# Mutations in a minibinder against a nucleoside diphosphate kinase

The target was nucleoside diphosphate kinase from Heteroderinae.

Target sequence: MERTFVCIKPESVRRCLVGKIVERFEANGFRLIAIKMLVASRKQAADHYIGCSNEPYFPKVISYMTSGPVIAMIWEGVDVVRGIRKVLGATPDKIPPPGTLRSDYRNNSDVGKYHDTVCHGSDSADDARREIVIWFDKDEVPPHSRVLG

Starting binder sequence: MDEEIRRLIDEVLEEVAKYSEHAFEVLADELRRSARGSPRDVARTFAEFLREMGVKAFDELAERVERYLEENR

This is the structural model for those sequences.
């Protein structure tokens, strides 16, 4: 069964959106496999964001992602990598569609209402496998048979 | 005027998002955490943050914001 990584970002944790986000994924038929709350280490953030490590703003990305607690999660389901991103509204070059998490929970500040990312879902199955290893040790992922039974 | 400034900031943030979702997220967070005062004050701070990103394309966006504020004193 396919698995993906999901990370609720510091701002969304501060906004008390954790329960709303988890509920939405379960309502779409995906299964929660592992979950933890942590302040990301700089190494975890740097490894996660390695794809923009050459950008001049990379240190700011790291500073943001380590600025407070996040919720790291593993989700499982049929086509879950694509499915989670669809629920998030994580479509390149498009306004998040109505009913997606990014549309429903965009920040209500005086600025930035239009583009609120809310949380991260892995871009691809390859990214999901890489990101799961960055964020979870083997012993932090419960046995599949015990969860079922 | 205030609505026009807010719309300008949102348009510029959209351009940043096209460049990088990560750059957008950092700028939006910086604005929310640090920008204070009138929409004009927020826009001025936003232009400063755009320049601090170190990307040439963002310097051009900052200049767009700065020009609007100067032309609409």
């Amino acid at each position: 069964m396919e698995r993906t990584f999901v990370c609720i970002k510091p701002e969304s944790v501060r906004r008390c959106l954790v329960g709303k986000i988890v509920e939405r994924f379960e309502a779409n038929g995906f299964r929660l496999i592992a979950i933890k709350m942590l302040v990301a280490s700089r190494k975890q953030a740097a490894d996660h964001y390695i794809g923009c490590s050459n950008e001049p703003y990379f240190p700011k990305v790291i500073s943001y992602m380590t600025s407070g607690p996040v919720i790291a999660m593993i989700w499982e389901g049929v086509d879950v990598v694509r499915g989670i991103r669809k629920v998030l509204g994580a479509t390149p070059d498009k306004i998040p569609p109505p009913g997606t998490l990014r549309s429903d929970y965009r920040n209500n500040s005086d600025v930035g209402k239009y583009h609120d990312t809310v949380c991260h879902g892995s871009d691809s199955a390859d990214d999901a496998r890489r990101e799961i290893v960055i964020w979870f040790d083997k012993d932090e992922v419960p046995p599949h048979s015990r969860v079922l039974g | 005027m205030d609505e026009e400034i807010r719309r300008l900031i949102d348009e510029v943030l959209e351009e940043v998002a096209k460049y990088s979702e990560h750059a957008f997220e950092v700028l939006a967070d910086e604005l929310r955490r640090s920008a204070r005062g009138s929409p004009r004050d927020v826009a001025r701070t936003f232009a400063e943050f755009l320049r601090e990103m170190g990307v040439k394309a963002f310097d051009e966006l900052a200049e767009r914001v700065e020009r609007y504020l100067e032309e609409n004193r």

Every structure and binding outcome described here was predicted by computation, and none was measured.

1. The mutation E25R, in helix 2 of the starting binder, was predicted to weaken binding greatly. E25 had formed a salt bridge with target K9 and a hydrogen bond with target T117, packing against both. The mutant could not be placed confidently on the target, plausibly because one positive charge now faced another. The starting design remained the baseline.

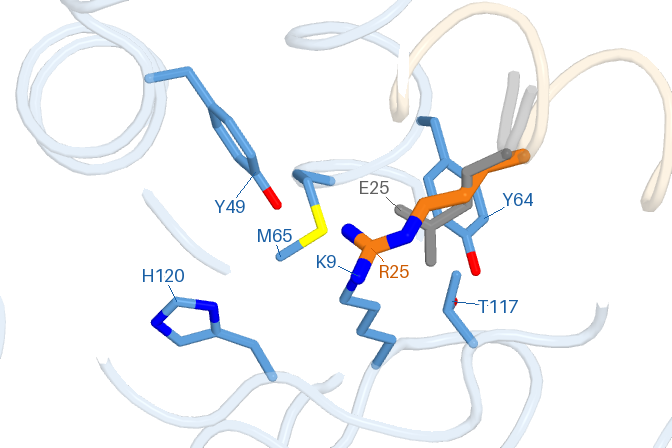
E25R overlaid on the baseline pose, with the old side chain gray, the new one orange, and target K9, Y49, Y64, M65, T117 and H120 blue. Throughout, dashed lines are the polar contacts of just the one model drawn; only those that persist from model to model count as bonds in the text.

2. With K18D, A23L, V26F and R64I together, predicted affinity fell sharply. In helix 2, A23 had rested against target Y57, and V26 against target K60 and V61. Binder K18 had only grazed target D93, and binder R64 had no lasting contact. Larger side chains may have crowded the helix 2 face, but no reliable pose emerged and no single mutation could be blamed.

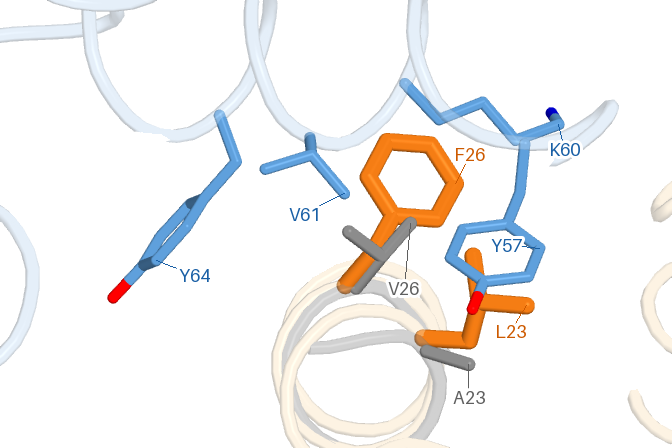
V26F and A23L overlaid on the baseline pose, beside target Y57, K60, V61 and Y64.

3. A design carrying only A28L was far inferior by the score. This helix 2 alanine had made no persistent contact with the target, and the leucine variant's placement was uncertain, so the contacts did not explain the loss.

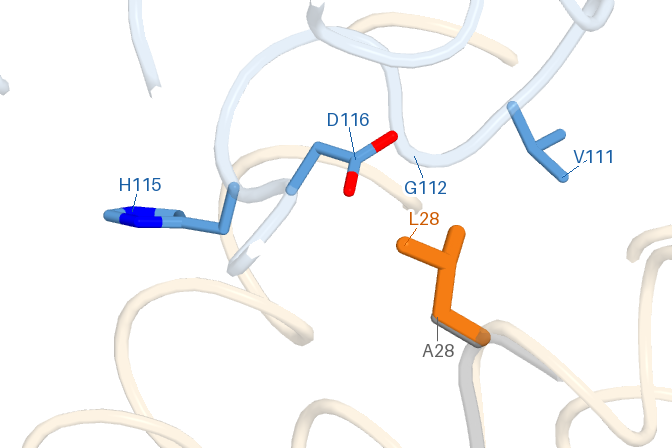
A28L overlaid on the baseline pose, near target V111, G112, H115 and D116.

4. Y19F, in helix 1, was expected to reduce affinity severely. The tyrosine had packed against target E55 and Y57 and formed a hydrogen bond with E55. Phenylalanine keeps the ring and lacks only the hydroxyl, which suggested that the hydrogen bond mattered, although the mutant gave no dependable complex to inspect.

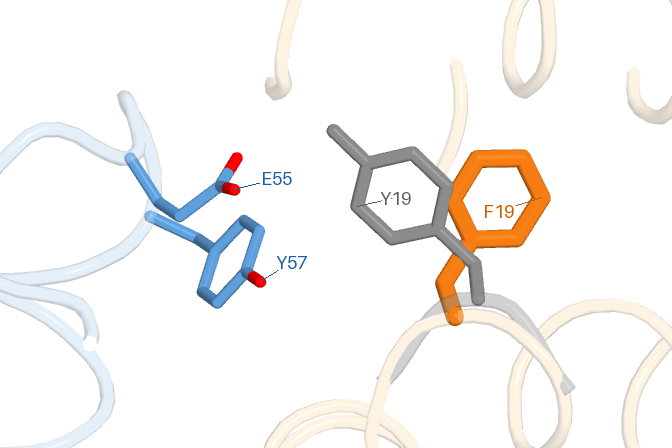
Y19F overlaid on the baseline pose, with target E55 and Y57.

5. Combining E14Y, A23Q, L31A and E52Y gave a much lower predicted affinity. Binder E14 had no stable partner, but A23 had touched target Y57, L31 had packed against target V111, and E52 in helix 3 had paired with target K60. The new binding mode was unresolved. Trimming a hydrophobic side chain, removing a salt bridge and enlarging A23 were all possible causes.

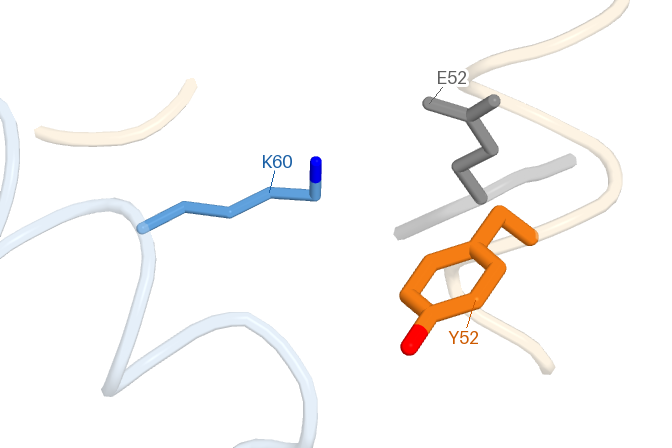
E52Y overlaid on the baseline pose, next to target K60.

6. D10Y, E21L, H22Y and V55W were together predicted to weaken binding markedly. Binder D10 had brushed target G112 and K113, while E21 had formed a salt bridge with target R102 and touched T117. Binder H22 had lain against target Y49 and C52, and the loop residue V55 against target P56 and Y57. The lost charge pair or the added aromatic bulk may have been responsible, but no trustworthy pose was available to tell.

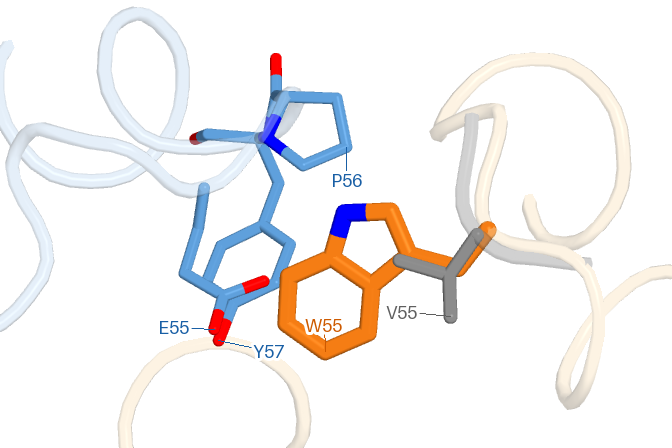
V55W overlaid on the baseline pose, beside target E55, P56 and Y57.

7. With H22D, near the start of helix 2, predicted affinity rose. Histidine had packed against target Y49 and C52, whereas aspartate kept only Y49, so the contacts alone did not account for the gain. A small acidic side chain may have suited the neighbourhood of target K9, although it formed no salt bridge there. This design became the baseline, and H22D was carried forward.

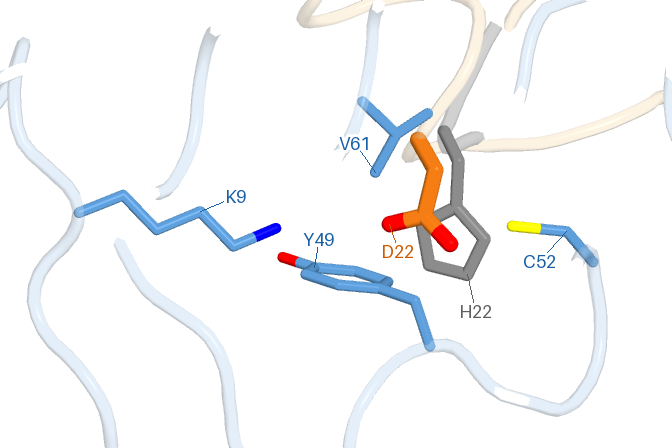
H22D among target K9, Y49, C52 and V61.

8. E25R, now made alongside D22, was far inferior to the baseline by the score. Arginine kept the packing against target K9 and T117 and the hydrogen bond to T117, and also reached target Y64. However, the salt bridge with K9 gave way to two positive charges in close approach. The charge pairing therefore appeared to matter more than the extra packing, even though glutamate had itself sat near the acidic target D116.

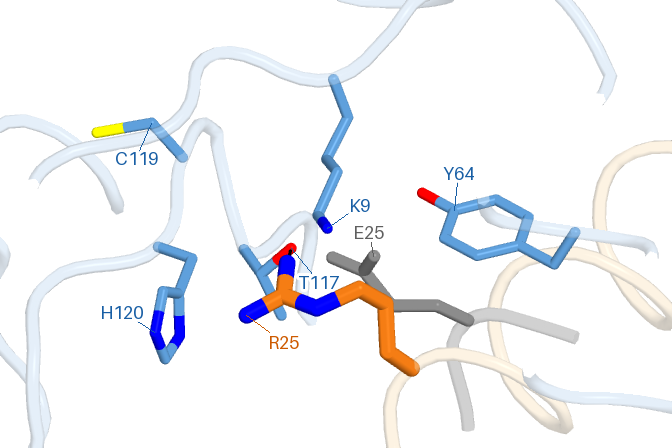
E25R with target K9, Y64, T117, C119 and H120.

9. When Y19F, F24L, E25R and E30M were combined, predicted affinity fell steeply. The mutations removed the hydroxyl that bonded to target E55, the ring that lay against target H115, and the carboxylates paired with target K9 and K60. The complex could not be modelled with confidence. Y19F and E25R had each been damaging alone, so little could be inferred about the other two.

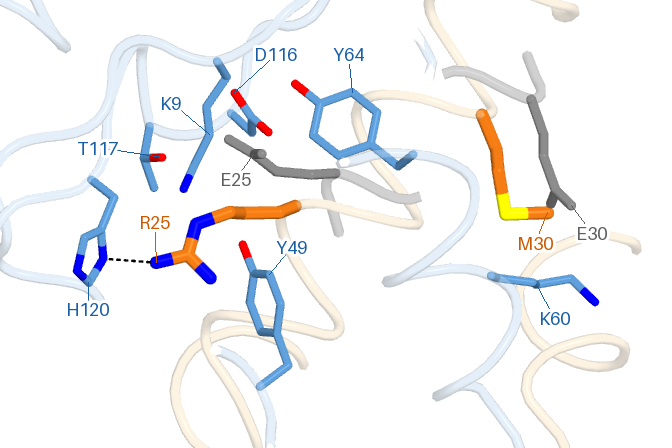
E25R and E30M with target K9, Y49, K60, Y64, D116, T117 and H120.

10. A28L, repeated on the baseline containing D22, left predicted affinity essentially unchanged. Leucine packed against target G112, where alanine had made no lasting contact, but this brought no evident benefit and the mutation was not kept. The contrast with design 3 suggested that tolerance for bulk here depended on the rest of the interface, perhaps because D22 made the binding mode more robust.

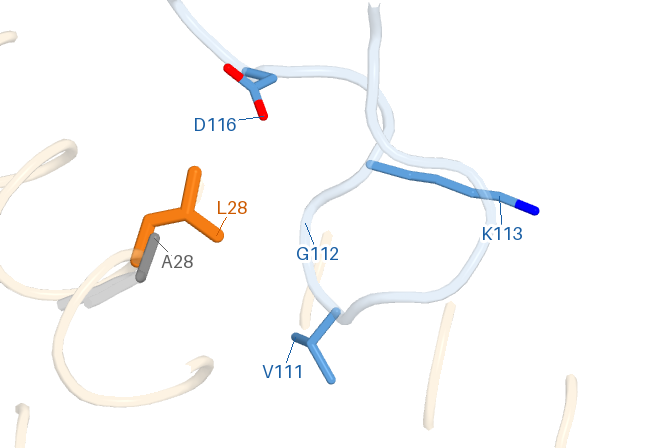
A28L beside target V111, G112, K113 and D116.

11. The set D10N, Y19E, E25K and R32H was expected to reduce affinity greatly. Binder D10 had been marginal to the interface, but Y19 had hydrogen-bonded to target E55, and E25 and R32 had formed salt bridges with target K9 and E11, respectively. No convincing pose was found. In the old arrangement, binder E19 and K25 would each have faced a like charge, and a mostly neutral histidine would probably have replaced arginine poorly.

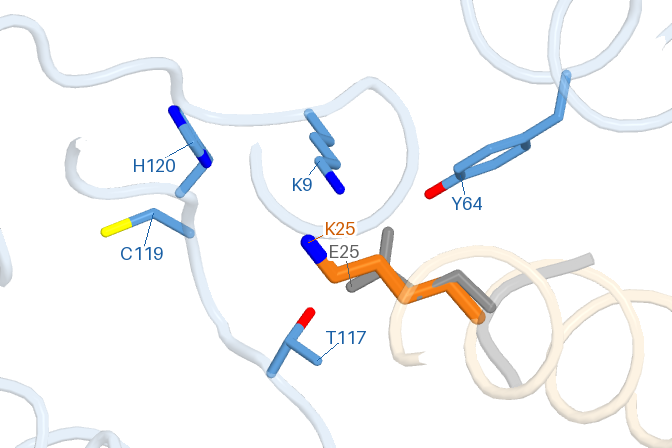
E25K overlaid on the baseline pose, with target K9, Y64, T117, C119 and H120.

12. For R6Q, S20P, E30A and R32S together, predicted affinity was far lower. Binder position 6 lost its packing against target Y114, position 20 its hydrogen bond to target Y57, and positions 30 and 32 their salt bridges with target K60 and E11. The binder shifted, meeting target K94 through the backbones of A17 and Y19 and the ring of F24. Meanwhile Y19 lost its hydrogen bond to target E55, F24 left target H115, and V26 left target K60. The new contacts apparently did not make up for the polar interactions that had held the helices in register.

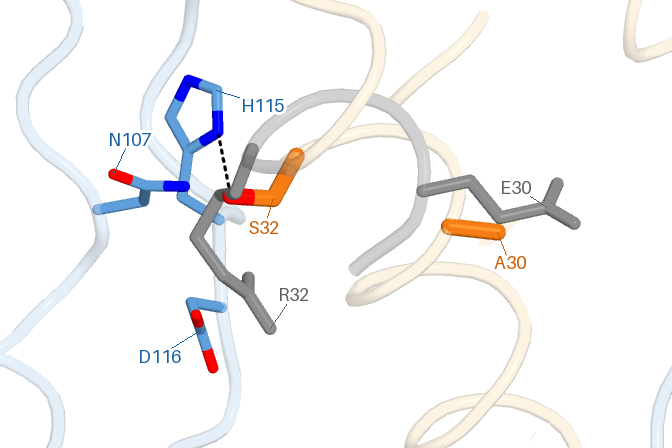
R32S and E30A near target N107, H115 and D116, with the old binder overlaid on the new pose.

13. G54M, in the loop after helix 3, was predicted to weaken binding substantially. Glycine had made only glancing contact with target P56, and the mutant had no well-defined position on the target. The contacts offered little explanation, though the turn may have needed glycine's backbone freedom or lacked room for a side chain.

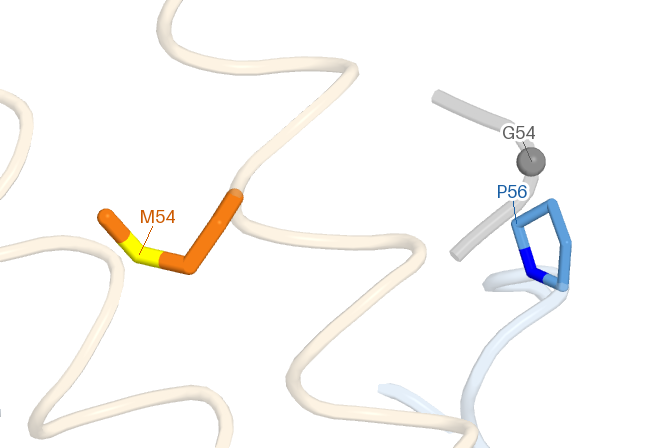
G54M overlaid on the baseline pose, next to target P56.

14. The combination of D2S, S20D, F24A and D29Y was predicted to strengthen binding. In helix 2, D29 had touched target Y64 while lying close to the like charge of target E11; Y29 packed against both without that repulsion. In the preceding loop, D20 retained the hydrogen bond to target Y57 and added packing. Binder A24 still touched target H115, and position 2 remained without a stable partner. Elsewhere, E25 gained a hydrogen bond to the backbone of target T117, and R6 packed against target D110 while approaching the positive target K113. Binder R32 lost its packing against target E11 but kept the salt bridge. Relief of repulsion at position 29 was a plausible contributor, though no mutation was tested alone. All four entered the new baseline.

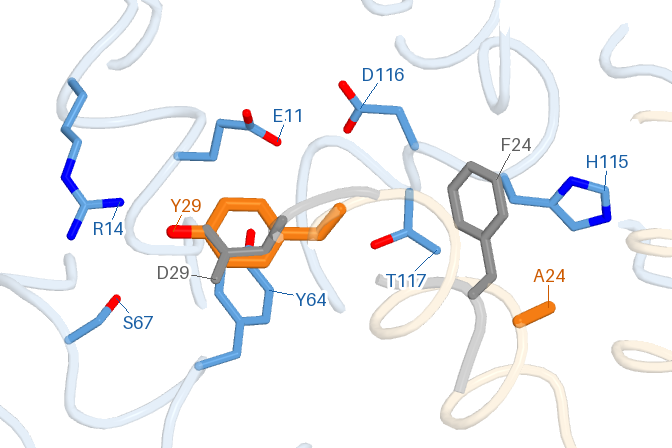
D29Y and F24A with target E11, R14, Y64, S67, H115, D116 and T117.

15. A design with I9V, D10E, Y19M and R32E was inferior by the score. In helix 1, the shorter V9 no longer reached target V111, M19 lost tyrosine's contacts with target E55 and Y57, and E10 stayed peripheral. Binder R32 had paired with target E11 and bonded to the backbone of target G112. Glutamate instead bonded to target N107 and touched V111, but brought a like charge near E11. Binder R6 and L13 also lost packing, while E25 gained some against target Y64. Lost contacts and repulsion probably both contributed, and the baseline stood.

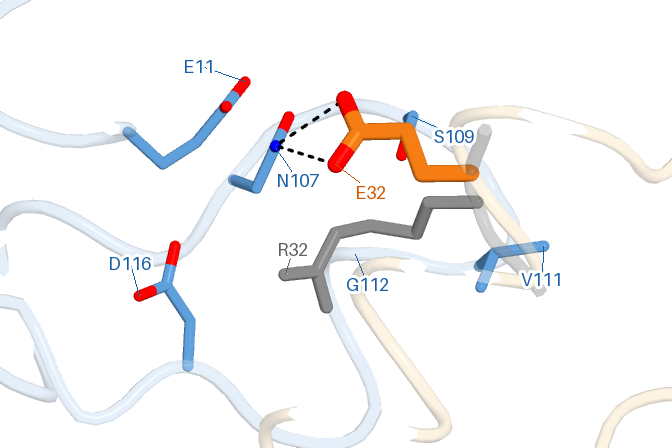
R32E among target E11, N107, S109, V111, G112 and D116.

16. After the mutation F58D in helix 4, predicted affinity fell sharply. Phenylalanine had packed against target Y57, whereas aspartate made no sustained contact. The hydrogen bond from binder Y19 to target E55 also disappeared, as did the packing of binder R6 against target D110. A charge in place of the ring may have disturbed the whole group of binder side chains around Y57.

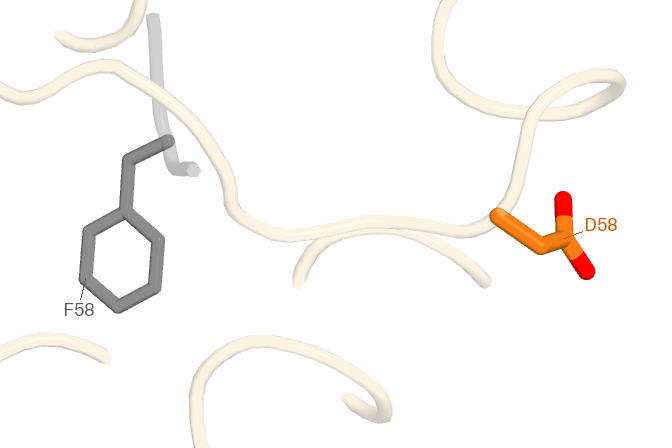
F58D with the old binder overlaid on the new pose and no target residue close enough to be drawn.

The best design overall was design 14, which carried D2S, S20D, H22D, F24A and D29Y. Its predicted affinity was far higher than that of the starting binder, and its interface was modelled with confidence.

Final binder sequence: MSEEIRRLIDEVLEEVAKYDEDAAEVLAYELRRSARGSPRDVARTFAEFLREMGVKAFDELAERVERYLEENR

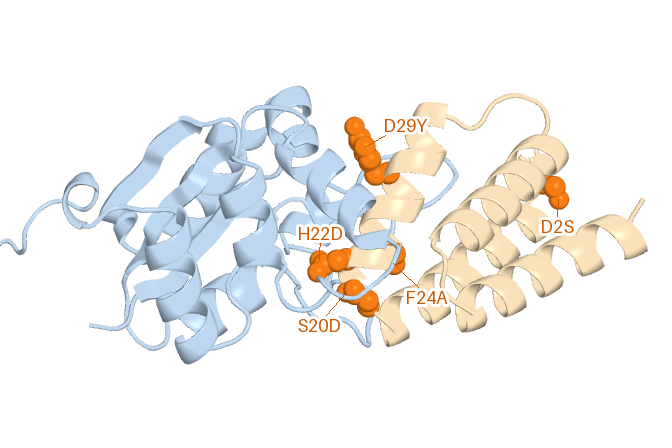
The whole final complex, with the target pale blue, the binder pale orange and the side chains that differ from the start as orange spheres.

The predictions favored a binder whose charges complemented the target's. The clearest case was glutamate at binder position 25, facing target K9 and T117. Binder E30 and E52 paired with target K60, and R32 with target E11, although these were altered only in combinations. Aspartate was preferred to histidine at position 22. Tyrosine at 29, aspartate at 20 and alanine at 24 were favored as part of a group.

The predictions also favored enclosing target Y57 with binder Y19, D20, A23, M53, V55 and F58. Position 19 appeared to need the tyrosine hydroxyl for target E55, and position 58 did far better with an aromatic ring than with an acid. Nonpolar side chains supplied further packing, with I9 and L31 against target V111 and V26 against target K60 and V61.

The changes to avoid, by these predictions, were a positive charge at binder position 25, loss of the hydroxyl at 19, an acid at 58 and methionine in place of G54. Larger residues at 23, 26 and 55, and loss of the salt bridges at 30, 32 and 52, were suspect on weaker evidence. Leucine at 28 was at best neutral, despite the contact it added.